The target is probable nuclear hormone receptor HR3.

Target sequence: MTQIEIIPCKVCGDKSSGVHYGVITCEGCKGFFRRSQSSVVNYQCPRNKQCVVDRVNRNRCQYCRLQKCLKLGMSRDGE

Starting binder: PSFLEGVLRLIDAHEGADSVDGLAQDIQNFAERFAESVSSREAEDRAYLQANDLVDVIDKSDSPEEARRRARRLAEALLQ

Structure prediction before any mutation:
Amino acid sequence: MTQIEIIPCKVCGDKSSGVHYGVITCEGCKGFFRRSQSSVVNYQCPRNKQCVVDRVNRNRCQYCRLQKCLKLGMSRDGE
Amino acid sequence: PSFLEGVLRLIDAHEGADSVDGLAQDIQNFAERFAESVSSREAEDRAYLQANDLVDVIDKSDSPEEARRRARRLAEALLQ
């Protein structure tokens, strides 16, 4: 999957590791999404629900990270 | 108590667990609580960046035991 290895994680821009849950992501966003779907989560955005989600900032707001995953189409149906 | 000392305690609490998802979530939640408790933007930023590195090591590891070992090794190195 050489083309996938060139394309960065669609969620945060980190190095991608493949297609996970239907979207090209890094291992970190794969693990994060899995955890968000396998437990009862109540993420709250401490700001305005528009936090930057990139490699450096993705853990500052779990709410915004999850919302970006969902907007990009991540779902258990795609894995 | 430092962020990294708290992380080491979380790793110990998860010893023997079959999955690291709980540890990864606990580290992320602890980073949020620690960041809320400090007044320094530098300490806040450092906690989030260290949490990133710790969770990345966990997510890249082949087994729960290796994940905990690598995370502990990283946390101890950062404390020095």

All structures and shifts in binding described here are computed, not measured.

The first design changes the binder's Q to M at position 28, R to I at 41 and D to L at 45. The starting binder has no reliable placement on the target, so no contacts can be assigned. Taken together, the changes appear to disfavor predicted binding. The placement stays unresolved, and the start remains the working design.

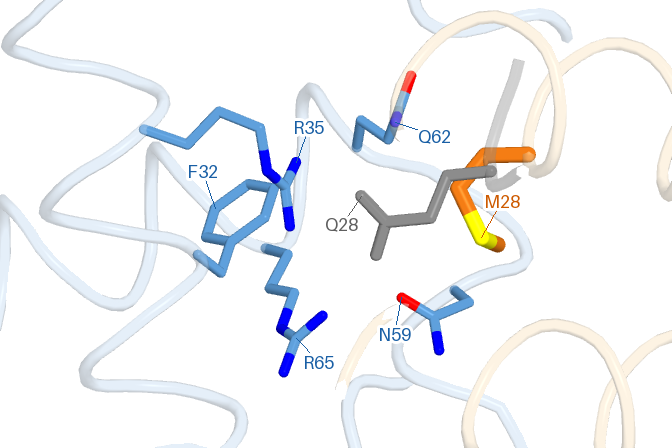
Q to M at 28, with the old side chain gray, the new one orange and target F32, R35, N59, Q62 and R65 blue. These views use one predicted model apiece and draw its polar contacts as dashes; some don't hold up in repeat predictions, and the text doesn't count them.

When E to D at position 32, in helix 2, is modeled, the complex is essentially unaffected. The shorter acid brings no defined interface and is not kept.

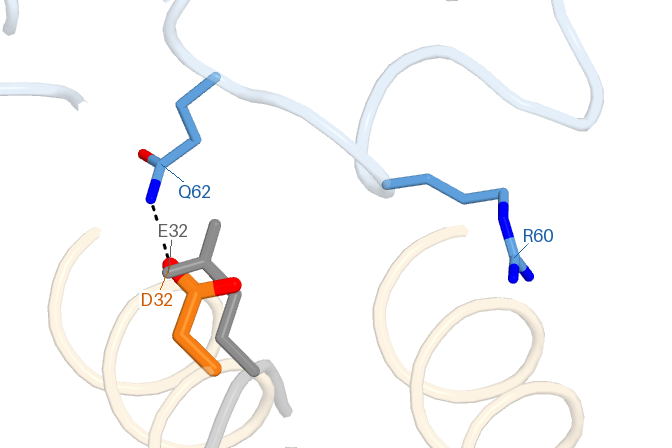
E to D at 32, with target R60 and Q62.

In helix 3, Y to K at position 48, L to R at 49 and D to S at 59 probably weaken predicted binding. No dependable contacts explain why, and the changes are dropped.

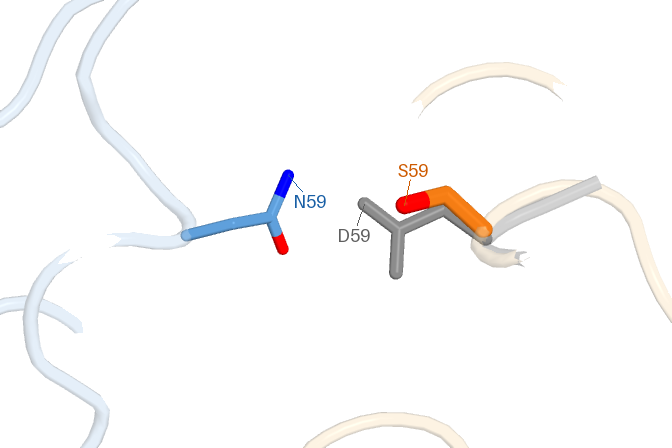
D to S at 59, the old binder overlaid on the new pose, with target N59.

Taken together, Q to R at position 25, R to K at 41 and E to A at 44 appear to disfavor computed binding. The interface remains undefined, and the starting binder stands.

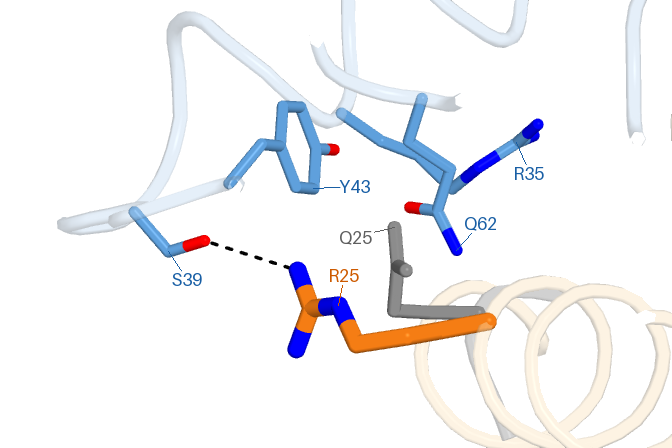
Q to R at 25, with target R35, S39, Y43 and Q62.

When Q to A at position 28, A to G at 35 and V to E at 55 are modeled, the complex is greatly stabilized, and this becomes the working design. The binder now has a defined placement: its E55 rests against target G28 and forms salt bridges with target R35, R58 and R65. Binder A28 grazes target N59 and Q62, while G35 makes no lasting contact. An acid among clustered arginines is the likeliest explanation, although no change is isolated.

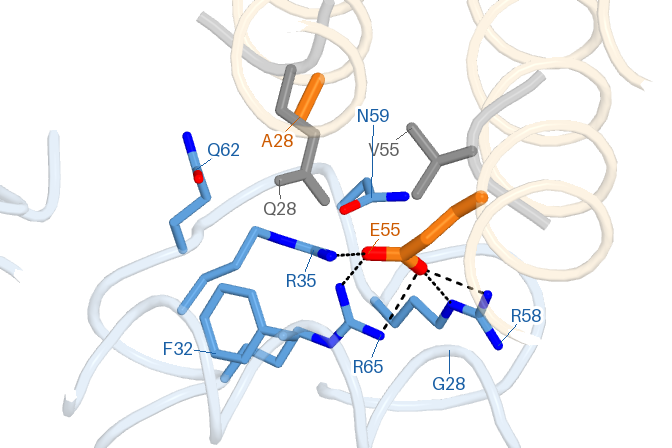
V to E at 55 and Q to A at 28, with target R35, R58, N59, Q62 and R65.

The next design changes N to F at position 52, E to R at 55 and D to E at 59. Binder N52 hydrogen-bonds to the target's R58, N59 and R55 backbone, E55 engages the arginine cluster, and D59 pairs with target R35. The binder is predicted to hold far less tightly, and the set is rejected. Its placement becomes uncertain, plausibly because arginine repels the cluster and phenylalanine cannot replace the amide's hydrogen bonds.

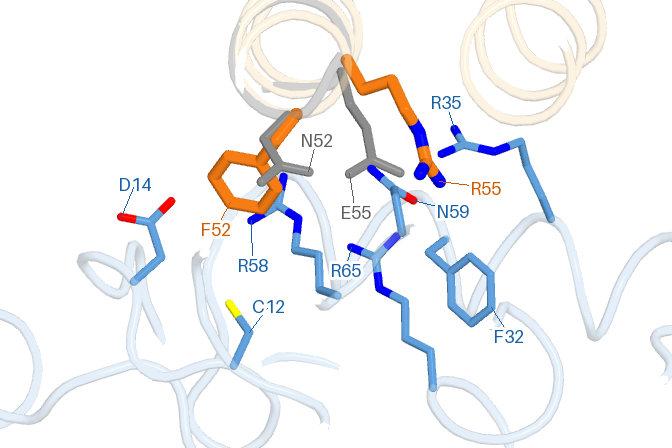
E to R at 55 and N to F at 52, overlaid on the earlier pose, with target R35, R58, N59 and R65.

Y to F at position 48 removes the hydroxyl from a ring lying against target N59 and R60. On its own, it appears neutral for predicted binding, and tyrosine stays. Phenylalanine makes the same contacts, suggesting that the ring is what matters here.

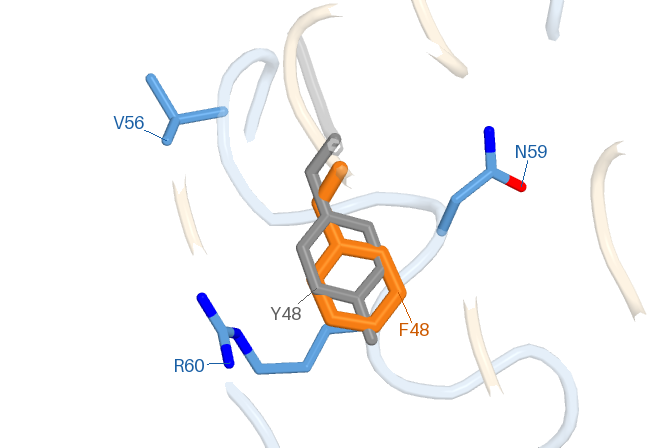
Y to F at 48, with target V56, N59 and R60.

E to D at position 44, D to I at 45 and D to F at 56 alter acids in helix 3. Binder E44 and D45 pair with target R60, while D56 bonds to the target's R58 and G28 backbone, close to its like-charged D14. The modeled complex is strongly destabilized, and the changes are discarded. No clear placement survives, perhaps through lost charge pairing or added bulk.

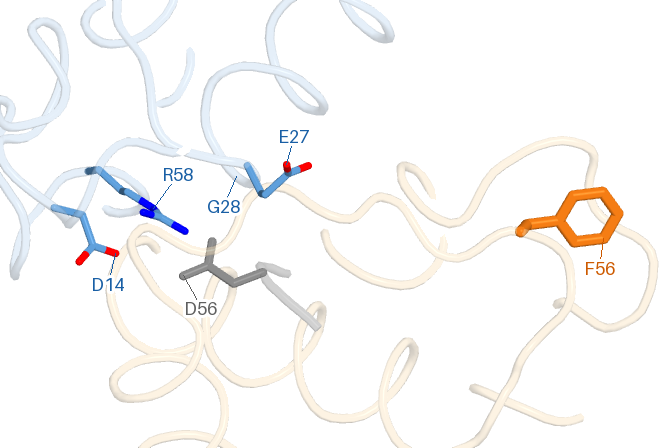
D to F at 56, overlaid on the earlier pose, with target D14, E27, G28 and R58.

Next come D to K at position 18, A to E at 43 and L to R at 49. Of the old residues, only L49 contacts the target, at V56. The changes probably tighten predicted binding and join the working design. None of the new side chains engages the target consistently, but binder D21 gains a salt bridge with target R35, and binder E32 packs against target Q62 and hydrogen-bonds to its backbone. The benefit may therefore be indirect.

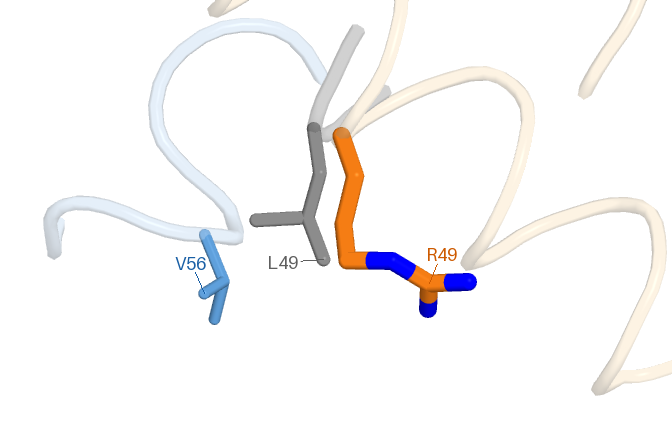
L to R at 49, with target V56.

E to Q at position 32, L to I at 54 and E to D at 55 are chemically conservative. Binder E32 meets target Q62, L54 has no regular partner on the target, and E55 bridges its arginines. Together they appear to disfavor predicted binding strongly and are dropped. The interface loses definition, possibly because aspartate is too short to span the cluster, though the other changes may contribute.

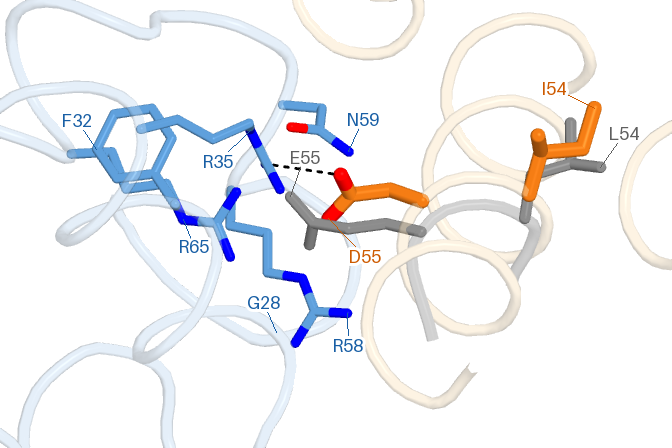
E to D at 55 and L to I at 54, with target R35, R58 and R65.

Another design changes Q to E at position 25, A to Q at 28 and R to K at 41. Binder Q25 hydrogen-bonds to target Y43 and Q62, A28 brushes target N59 and Q62, and R41 has no lasting contact. When modeled, the complex is greatly destabilized, so the working design stands. E25 only skims target R35 and V41, Q28 hydrogen-bonds to target N59, and K41 approaches the like-charged target R60. Binder D21 and N29 also lose their bonds to target R35 and Q62, respectively, suggesting a disrupted polar network along helix 2.

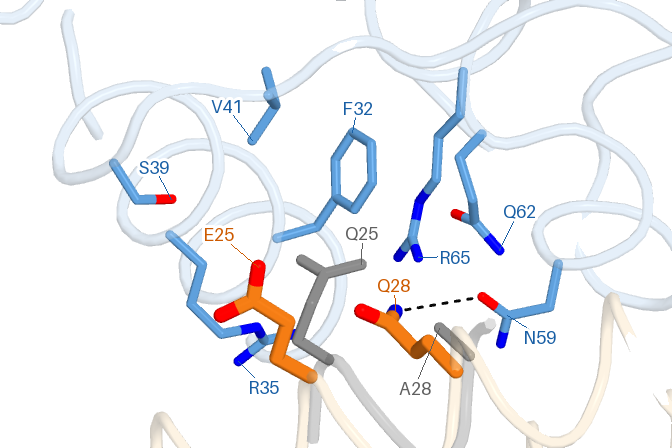
Q to E at 25 and A to Q at 28, with target R35, V41, N59 and Q62.

D to T at position 45 replaces an acid paired with target R60. It probably leaves the modeled binder holding more tightly, and it is kept. Threonine only lightly meets target V56, so the contacts do not explain the gain, but this salt bridge seems dispensable.

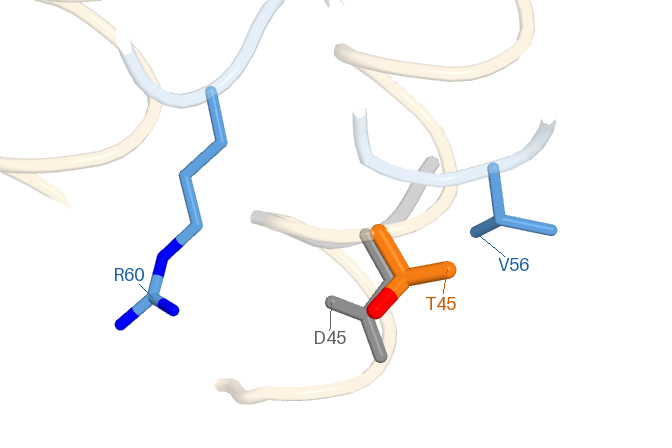
D to T at 45, with target V56 and R60.

Q to E at position 25 is then combined with S to Q at 37 and N to D at 52. Binder Q25 bonds to target Y43 and Q62, N52 bonds to target R55, R58 and N59, and S37 has no consistent contact. Together the changes appear to disfavor computed binding strongly and are rejected. The binder can no longer be placed reliably, perhaps because the acids, unlike the amides they replace, cannot donate hydrogen bonds.

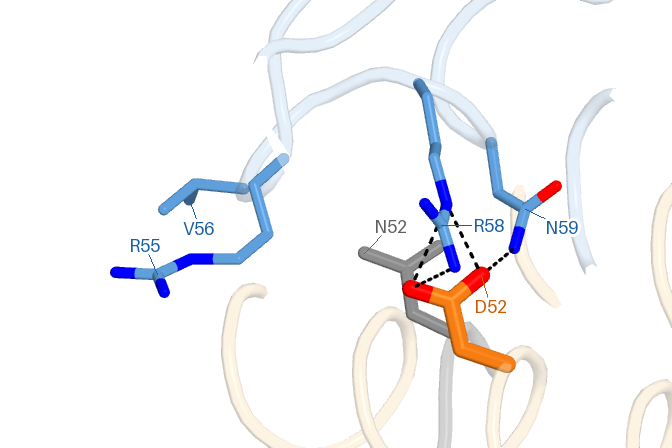
N to D at 52, with target R55, V56, R58 and N59.

The following design changes A to Y at position 28, beside target N59 and Q62; E to Q at 55, in the arginine cluster; and K to W at 60, against target E27. The modeled complex is greatly destabilized, and none is kept. The placement is again uncertain. Neutralizing E55 is a plausible cause, although either large ring could also interfere.

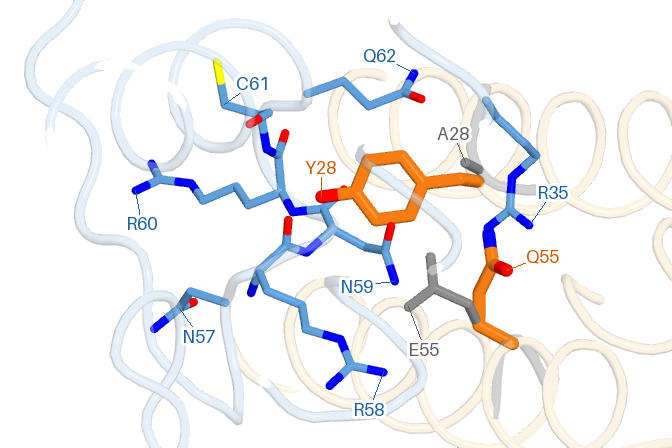
E to Q at 55 and A to Y at 28, overlaid on the earlier pose, with target R35, R58, N59 and Q62.

Q to R at position 25, now alone, replaces the partner of target Y43 and Q62. Predicted binding is probably about as tight, and glutamine stays. The arginine lies against target R35 and hydrogen-bonds to its backbone and to target S38 and S39, apparently an even exchange.

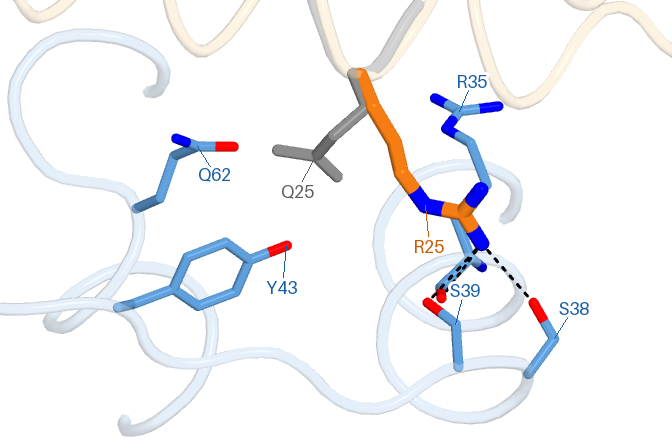
Q to R at 25, with target R35, S38, S39, Y43 and Q62.

A further design changes A to L at position 28, E to V at 36 and R to V at 41. Binder A28 grazes target N59 and Q62, E36 rests on target P46, and R41 now sits near target R60. Together the changes appear to favor predicted binding and are kept. L28 packs against target N59, V36 retains the proline contact, and V41 removes a like charge without engaging the target. Binder E32, Y48 and E55 gain contacts with target P46, R47 and N59, respectively, while binder A51 leaves N59. Better nonpolar packing and less repulsion may both contribute.

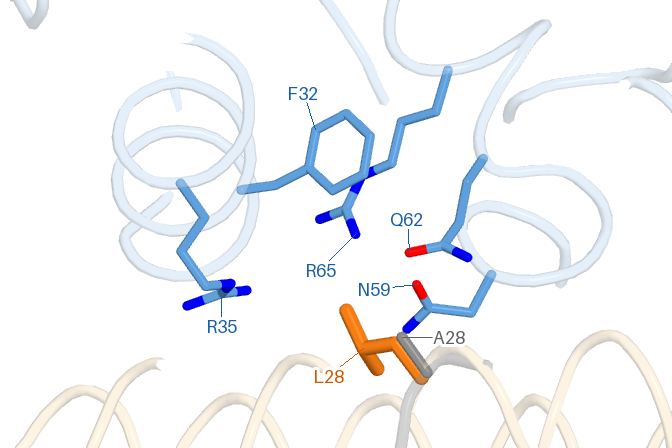
A to L at 28, with target F32, R35, N59, Q62 and R65.

This last design is the best overall, with predicted binding far stronger than at the start: PSFLEGVLRLIDAHEGAKSVDGLAQDILNFAERFGVSVSSVEEETRAYRQANDLEDVIDKSDSPEEARRRARRLAEALLQ

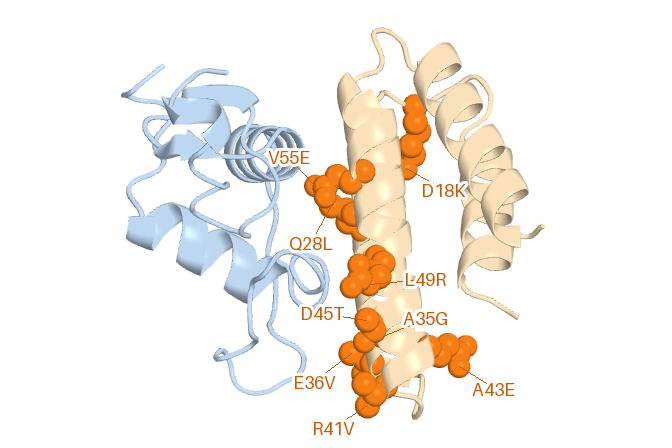
The final complex, with the target pale blue, the binder pale orange and side chains that differ from the start as orange spheres.

The predictions favor a binder that meets this arginine-rich surface with well-placed acids. Glutamate at 55 reaches target R35, R58 and R65, supported by binder D21 at target R34 and R35, E44 at R47 and R60, D56 at R58, and D59 at R35. Around these, the favored binder has hydrogen-bonding amides at 25, 29 and 52, with arginine tolerated at 25, and glutamate at 32 against target Q62. Packing comes from an aromatic ring at 48 and modest nonpolar side chains at 28 and 36.

The predictions argue against shortening, neutralizing or reversing the charge of E55, placing acids at 25 or 52, and putting bulky rings at 52 or 56, although each warning rests on combined changes. They also favor threonine over aspartate at 45, suggesting that where the negative charge sits matters more than how much there is.